# Designing a minibinder against patatin

The target is patatin from Campylobacterales.

Target sequence: MINFALCLSGGAARGAFHLGALAFFDEQNIKFEAFSGSSIGSIIAASYASGVSPLEQLKIFKSKELRKCIKFNPYLNGLLKIDTTNPLIKELLPIHKIEDIPKPLYICVYDYKNKELIYYDKGDVVNLCIASSALIPLFKPLKFENRKLLDGGLLNNIPVEPLLNKNYKICALDLLPRKERTLQKNYNPINLVKKRIFKTWHQNIDYAIKHTDIYITTNKLRETKMFTFDGLDELFKLGYKEASNHINSFR

Starting binder sequence: MSKSEESRLVRFLSEHFVFSEAEIYFDELEDEDGDSDDKEEVKILANYYAKIFESLFDEFSKFLDKGDNSNEEIVNAVLDLYDEMRDIISED

Predicted structure:
Amino acid sequence: MINFALCLSGGAARGAFHLGALAFFDEQNIKFEAFSGSSIGSIIAASYASGVSPLEQLKIFKSKELRKCIKFNPYLNGLLKIDTTNPLIKELLPIHKIEDIPKPLYICVYDYKNKELIYYDKGDVVNLCIASSALIPLFKPLKFENRKLLDGGLLNNIPVEPLLNKNYKICALDLLPRKERTLQKNYNPINLVKKRIFKTWHQNIDYAIKHTDIYITTNKLRETKMFTFDGLDELFKLGYKEASNHINSFR
Amino acid sequence: MSKSEESRLVRFLSEHFVFSEAEIYFDELEDEDGDSDDKEEVKILANYYAKIFESLFDEFSKFLDKGDNSNEEIVNAVLDLYDEMRDIISED
Repeated sequence: MINFALCLSGGAARGAFHLGALAFFDEQNIKFEAFSGSSIGSIIAASYASGVSPLEQLKIFKSKELRKCIKFNPYLNGLLKIDTTNPLIKELLPIHKIEDIPKPLYICVYDYKNKELIYYDKGDVVNLCIASSALIPLFKPLKFENRKLLDGGLLNNIPVEPLLNKNYKICALDLLPRKERTLQKNYNPINLVKKRIFKTWHQNIDYAIKHTDIYITTNKLRETKMFTFDGLDELFKLGYKEASNHINSFR
Repeated sequence: MSKSEESRLVRFLSEHFVFSEAEIYFDELEDEDGDSDDKEEVKILANYYAKIFESLFDEFSKFLDKGDNSNEEIVNAVLDLYDEMRDIISED
């Protein structure tokens, strides 16, 4: 028996792609023994590992009632804040502690005060999922135990590291496929600066792809908005289809 | 929103969009042991995008100044602004 683990990348609303892939895996009785995620990937992994089906999650993400938990709040280092008292959050994340979830779950966050990535395997699910999704300037950093936590995807959007060396065949779903580069590069000074600044992000994505046994993505994701409440059904269908194209890798 | 406040908001957002690597943003406060070359490059990139983003932020500021928008309308406008700026930064 092959033990699979699943890594779910960040990508905001493109997370409906993850749900579509999970729906295909459910239909085919493909089981995962451990999970890791950044941002929306951590939310979906935590929800799924807690027993909330992909279709139930999709219904919640499409609901107007969930949208009401997002508030405009421009006074701090974040334009928006999340009202965690919304009852749909409890429906989405019914198990409160990571360590109480039946399968291992690792939530990737970035501690910008101490300059380190953290893969939480215990603690409050809602708070750590919010921390994993704390993308400046949209949402302010979460203060926690002398740490200031940000979205882990800022540095490591495909957090495979906590799944390594545990006898898993690792499946990763990537919501942010990188543009294929032509042989001729733009030598504009701005592009040279961009390359230097984003070097670590690219290196971590390269590392994740290299250490992933089943890597699922599609360039069609590049044609979709990340920060929207629309088009989730289409993204779901795309994720289902793309996962089905990899069925032989699970046999 | 005044022109001075709009310029600070544009610069702040441009710096955050350039920082998919957030560590550089919070090192901008330049201590003696910081990596000043990375901070200098971030400032150059932020200024470049701030000029490109001026019309986007002007439109957003006018939207806010109307003053009768619901929370949902403002949230959607913030998300649309962020998406558009991200697309421009990733443009090739």

Every structure and outcome here is a computed prediction, and no binding has been measured.

## 1. Tyr82Met

Problem: What does Tyr82Met, in the binder's third helix, do to the starting design?

Solution: The modelled interface improves, and this mutant becomes the incumbent, the design on which further mutations are made. Methionine keeps tyrosine's contacts with target Pro137, Leu138 and Phe227 but gives up Leu135. A flexible, nonpolar side chain may fit this hydrophobic patch better than a rigid phenol.

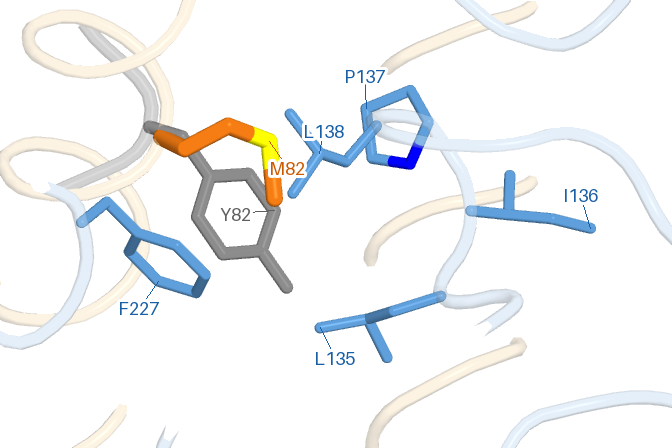
Tyr82Met, with the old side chain gray, the new one orange and target residues, including Pro137, Leu138 and Phe227, blue. Only one of the repeated predictions is pictured each time, with dashes for its possible hydrogen bonds; some don't hold up in repeat predictions, and the text doesn't count them.

## 2. Glu21Phe + Glu30Pro

Problem: How does Glu21Phe + Glu30Pro compare with the incumbent?

Solution: The two are about level by the score, so the incumbent stays. In helix 1, Phe21 lies against target Phe198, as glutamate does. Loop position 30 makes no lasting target contact with either side chain.

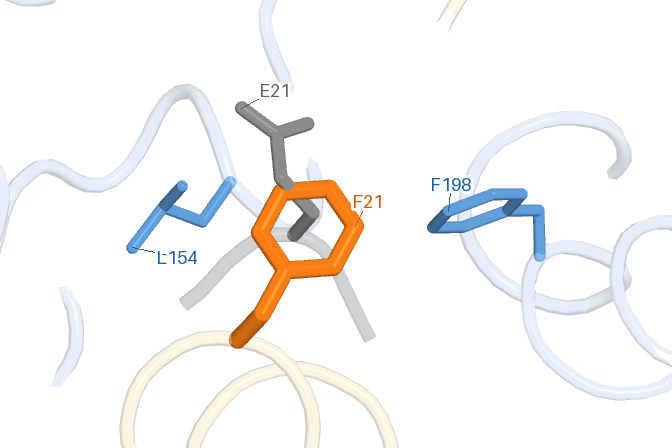
Glu21Phe beside target Leu154 and Phe198.

## 3. Leu13Tyr + Glu72Asp + Ser90Asp

Problem: What follows from Leu13Tyr + Glu72Asp + Ser90Asp?

Solution: The modelled interaction gets stronger, and all three are kept. In helix 1, Leu13 touches target Leu79 and Pro137; tyrosine retains Leu79 and hydrogen-bonds to the target's loop backbone from Pro74 to Asn77. In helix 3, Asp90 gains a backbone hydrogen bond to target Lys179, while position 72 loses a faint contact with target Arg67. Tyrosine's added reach and polarity plausibly help, but its effect is not isolated.

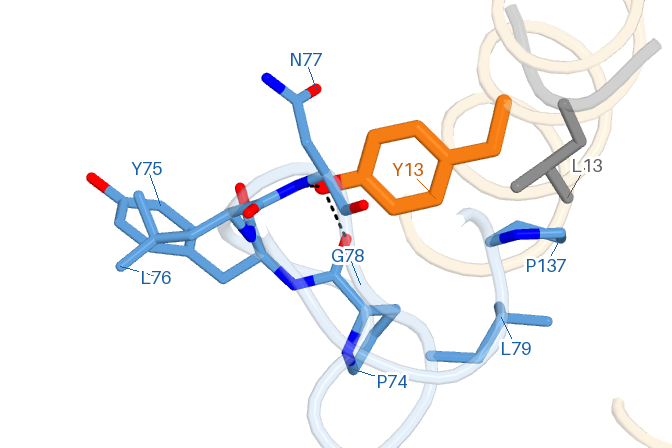
Leu13Tyr with target Pro74 to Leu79 and Pro137.

## 4. Val75Leu + Val78Phe + Leu81Tyr

Problem: How does the binder respond to Val75Leu + Val78Phe + Leu81Tyr in helix 3?

Solution: The modelled interface deteriorates sharply, and the mutant is discarded. In the incumbent, Val75 sits against target Ile70, Leu80 and Phe229, Val78 meets target Phe72, Leu79 and Leu80, and Leu81 grazes target Leu79. The mutant cannot be placed reliably, so its contacts are unknown. All three side chains grow, which suggests crowding.

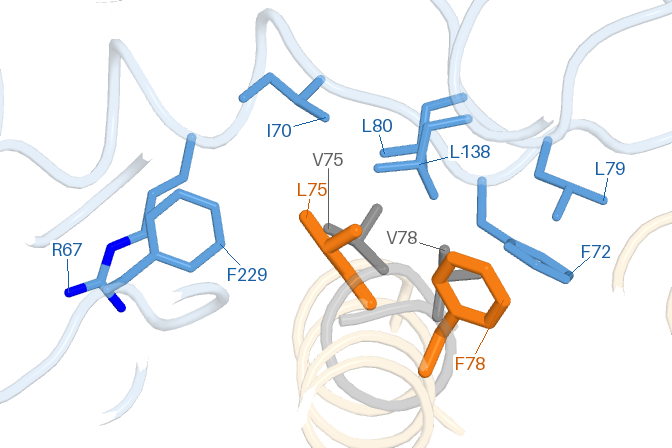
Val75Leu + Val78Phe near target Ile70, Phe72, Leu79, Leu80 and Phe229.

## 5. Glu41Asn

Problem: What is the effect of Glu41Asn in helix 2?

Solution: It is computed to be neutral and is not kept. Asparagine preserves the contact with target Val193 but loses the salt bridge to target Arg196, which seems dispensable here.

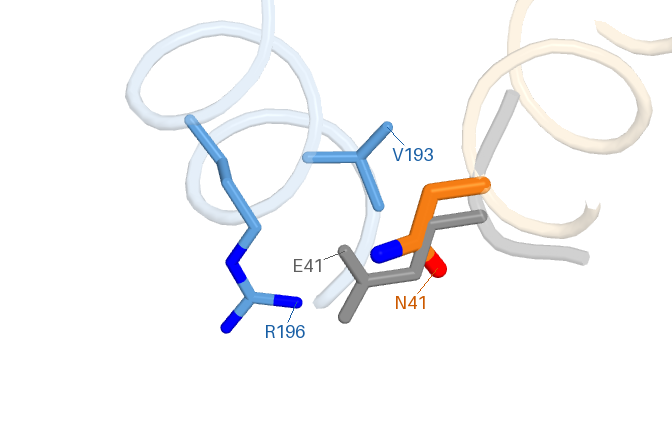
Glu41Asn beside target Val193 and Arg196.

## 6. Glu6Ile + Glu28Asn + Asp83Asn

Problem: How does Glu6Ile + Glu28Asn + Asp83Asn fare?

Solution: It is superior by the score and becomes the incumbent. In helix 3, Asn83 keeps aspartate's packing and backbone hydrogen bond with target Phe227 but leaves Lys225 and Met226. In helix 1, position 28 lets go of target Leu155 and Thr200, and position 6 stays off the interface. Although binder Phe57 now reaches target Pro137, contacts are mostly lost and do not explain the gain.

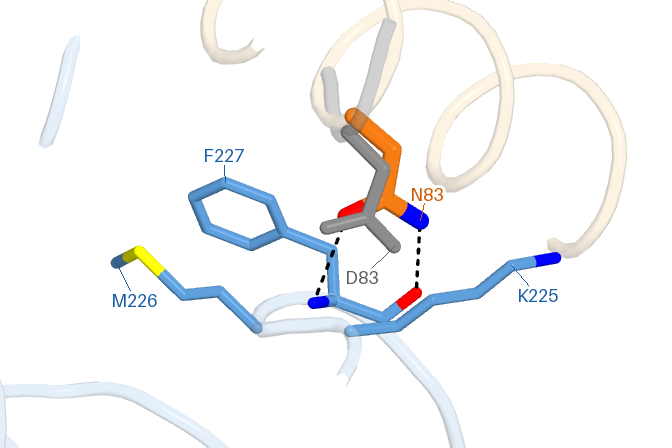
Asp83Asn beside target Lys225, Met226 and Phe227.

## 7. Tyr25Gln + Ile74Val

Problem: What happens with Tyr25Gln + Ile74Val?

Solution: Predicted affinity is about the same, so neither is kept. Tyr25, in helix 1, has no stable contact in this incumbent, whereas glutamine hydrogen-bonds to the backbone of target Leu154 and touches Ile197 and Phe198. In helix 3, either side chain at 74 meets target Phe72. Extra contacts need not mean a better design.

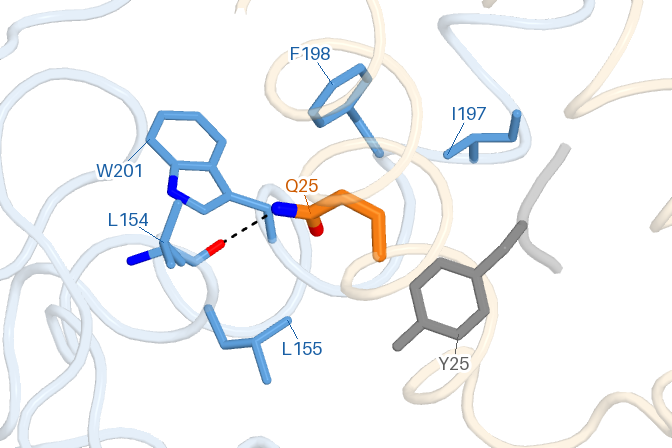
Tyr25Gln near target Leu154, Ile197 and Phe198, with the old binder overlaid on the new pose.

## 8. Phe17Lys + Leu45Ile + Leu64Phe

Problem: Where does Phe17Lys + Leu45Ile + Leu64Phe take the design?

Solution: The modelled interaction gets weaker, and the incumbent stands. Phe17, in helix 1, touches target Phe198, but lysine finds no steady partner. In helix 2, Leu45 spans target Ile190, Val193, Lys194 and Ile197, while isoleucine reaches only Val193. Position 64 stays on target Phe72. Lost hydrophobic packing at 17, 45 or both is a likely cause.

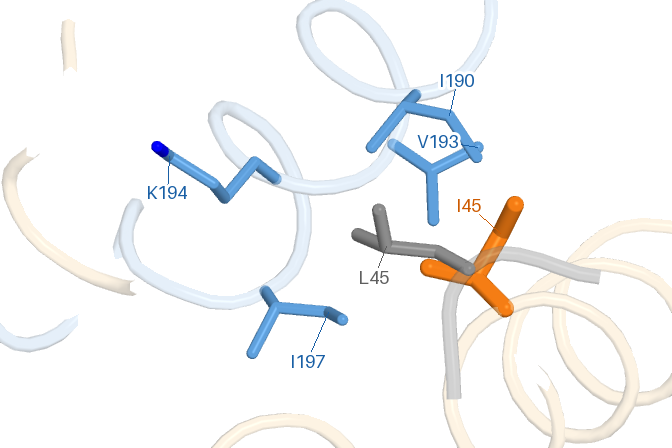
Leu45Ile with target Ile190, Val193, Lys194 and Ile197.

## 9. His16Val + Val18Trp + Leu81Met

Problem: What does His16Val + Val18Trp + Leu81Met do?

Solution: The mutant roughly ties by the score and is set aside. In helix 1, Val16 adds target Ile136 and Leu150 to histidine's contact with Tyr112, and Trp18 rests on target Phe198 where valine only brushes Ile197. Position 81 still skims target Leu79. The contacts do not show why the added packing brings no gain.

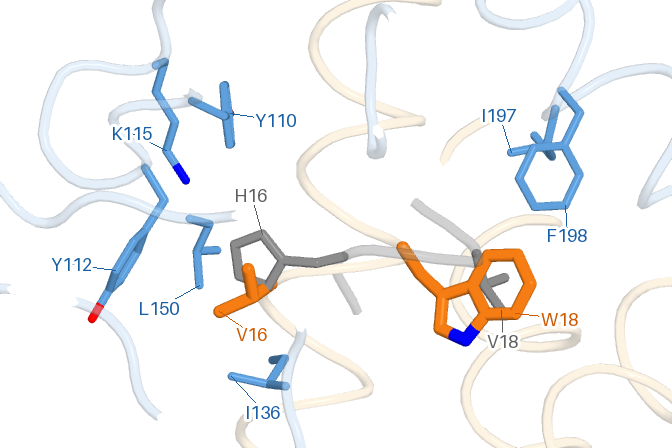
His16Val + Val18Trp near target Tyr112, Ile136, Leu150 and Phe198.

## 10. Glu21Tyr + Glu23Gln

Problem: What comes of Glu21Tyr + Glu23Gln in helix 1?

Solution: The pair is expected to enhance affinity and is carried forward. Glu21 only grazes target Ile197 and Trp201, whereas tyrosine packs against target Ile136 and Leu154 and hydrogen-bonds to the Ile136 backbone. Position 23 loses a marginal contact with target Lys115, and binder Tyr25 regains a hydrogen bond to the backbone of target Leu154. The tie with Phe21 in mutant 2 hints that the hydroxyl matters, though the background and accompanying mutations differ.

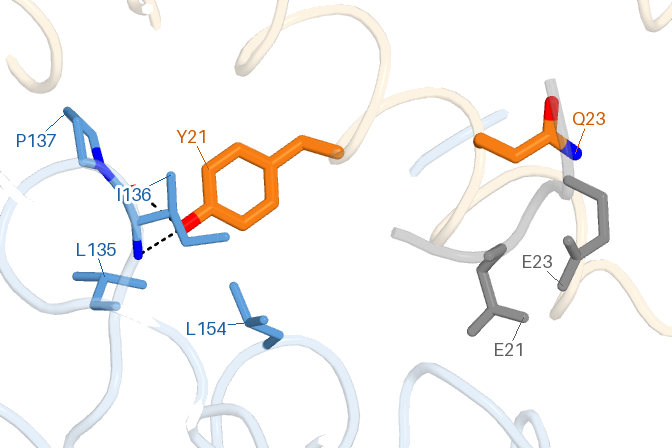
Glu21Tyr + Glu23Gln with target Ile136, Pro137 and Leu154, the old binder overlaid on the new pose.

## 11. Tyr13His + Tyr25Leu + Asn28Phe

Problem: How does Tyr13His + Tyr25Leu + Asn28Phe, all in helix 1, compare?

Solution: It is computed to be unfavorable and is dropped. Leu25 keeps target Ile197 but loses Leu154, Leu155 and Phe198. Phe28 stays on target Leu155 without asparagine's hydrogen bonds to target Tyr110 and Thr200. His13 touches more of the target's Pro74 to Leu79 loop than tyrosine currently does, so the losses at 25 and 28 are the likelier cause.

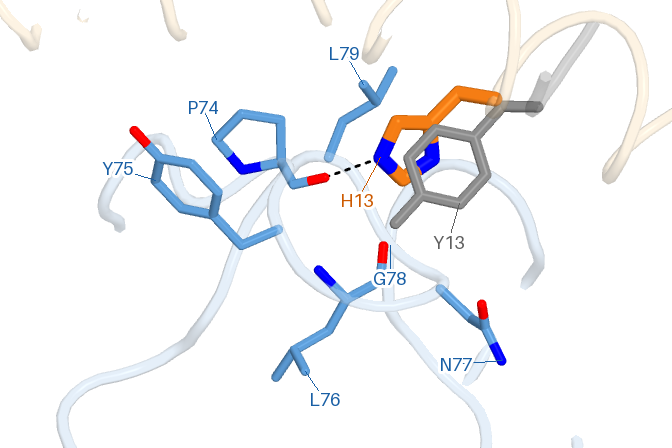
Tyr13His beside the target loop from Pro74 to Leu79.

## 12. Ile24Val + Tyr25His

Problem: What is the result of Ile24Val + Tyr25His?

Solution: The pair is expected to reduce affinity and is rejected. Val24 retains target Tyr110 and Tyr112 and adds Leu155. His25 keeps the bond to the backbone of target Leu154 and gains Trp201, but stops packing against Leu154 and Leu155. Binder Tyr21 also loses its hold on target Ile136, suggesting that these helix 1 residues support one another.

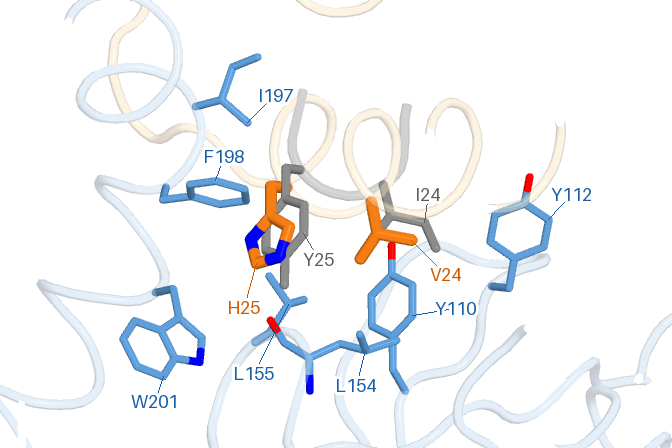
Ile24Val + Tyr25His near target Tyr110, Tyr112, Leu154, Leu155 and Phe198.

## 13. Asp38Phe

Problem: What does Asp38Phe do in helix 2?

Solution: The modelled interface improves, and the mutation is kept. Aspartate forms a salt bridge with target Arg196; phenylalanine instead lies across target Val193, Arg196 and Ile197. Binder Glu41 also loses its bridge to that arginine, while binder Asp33 gains a backbone hydrogen bond to it. Covering the nonpolar surface of this target helix appears to outweigh the lost charge pairs.

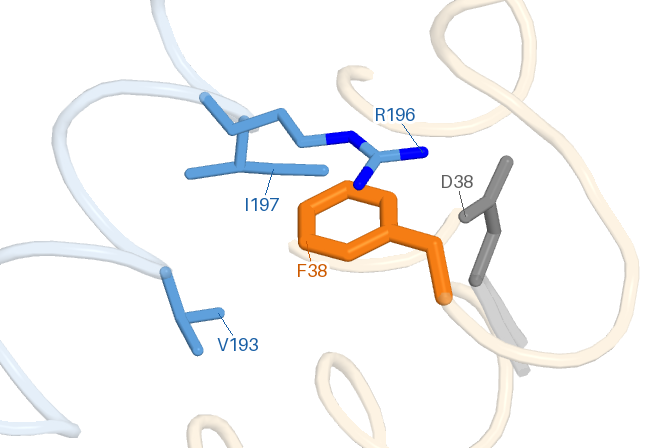
Asp38Phe with target Val193, Arg196 and Ile197.

## 14. Glu41Asn

Problem: How does Glu41Asn fare on the present incumbent?

Solution: It is inferior by the score, so Glu41 stays. The side chain moves from target Val193 to Pro189, and binder Tyr25 and Asn28 lose some contacts. Asparagine keeps Val193 in the neutral mutant 5, so the cost here may come from a shifted fit. The same mutation can behave differently as its surroundings change.

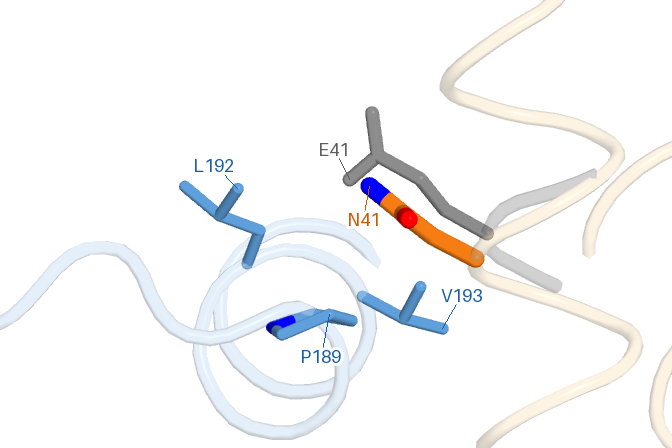
Glu41Asn near target Pro189, Leu192 and Val193.

## 15. Phe12Tyr

Problem: What follows from Phe12Tyr in helix 1?

Solution: The modelled interaction is essentially unchanged, and the incumbent stays. Phenylalanine has no persistent contact and tyrosine only brushes target Asn77, consistent with a position at the rim.

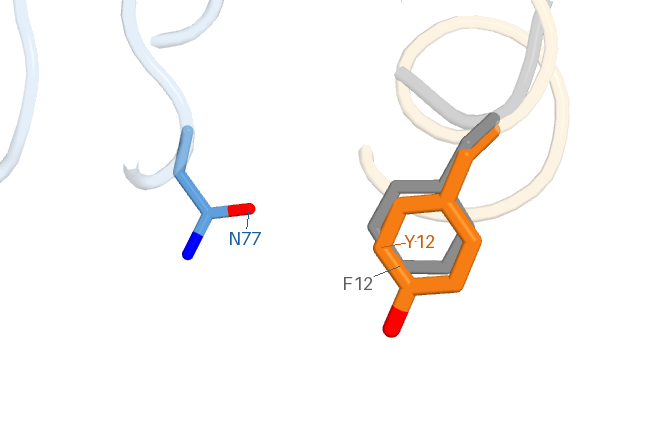
Phe12Tyr beside target Asn77.

## The final design

The best design, far superior to the start by the score and confidently modelled, carries Glu6Ile + Leu13Tyr + Glu21Tyr + Glu23Gln + Glu28Asn + Asp38Phe + Glu72Asp + Tyr82Met + Asp83Asn + Ser90Asp.

Final sequence: MSKSEISRLVRFYSEHFVFSYAQIYFDNLEDEDGDSDFKEEVKILANYYAKIFESLFDEFSKFLDKGDNSNDEIVNAVLDLMNEMRDIIDED

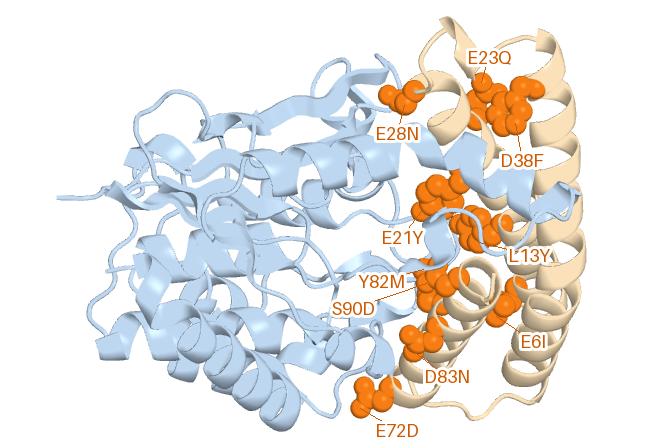
The final complex, with the target pale blue, the binder pale orange and side chains that differ from the start as orange spheres.

## What this target wants

In binder helix 1, the predictions favor side chains that both pack and hydrogen-bond: tyrosines at 13, 21 and 25, which reach the target's backbone, and asparagine at 28. Hydrophobic Phe17 and Ile24 pack alongside them. These preferences are inferred from combined mutations.

In helix 2, they favor phenylalanine at 38 and leucine at 45 against the target helix around Val193 and Ile197, with binder Glu41 retained. In helix 3, they favor methionine at 82 and asparagine at 83 beside target Phe227, and small valines at 75 and 78 against target Leu80. Only the gains from Phe38 and Met82 are isolated by single mutations.

The predictions argue against enlarging binder positions 75, 78 and 81 together, combining lysine at 17 with isoleucine at 45, or replacing a well-engaged Tyr25 along with its neighbors.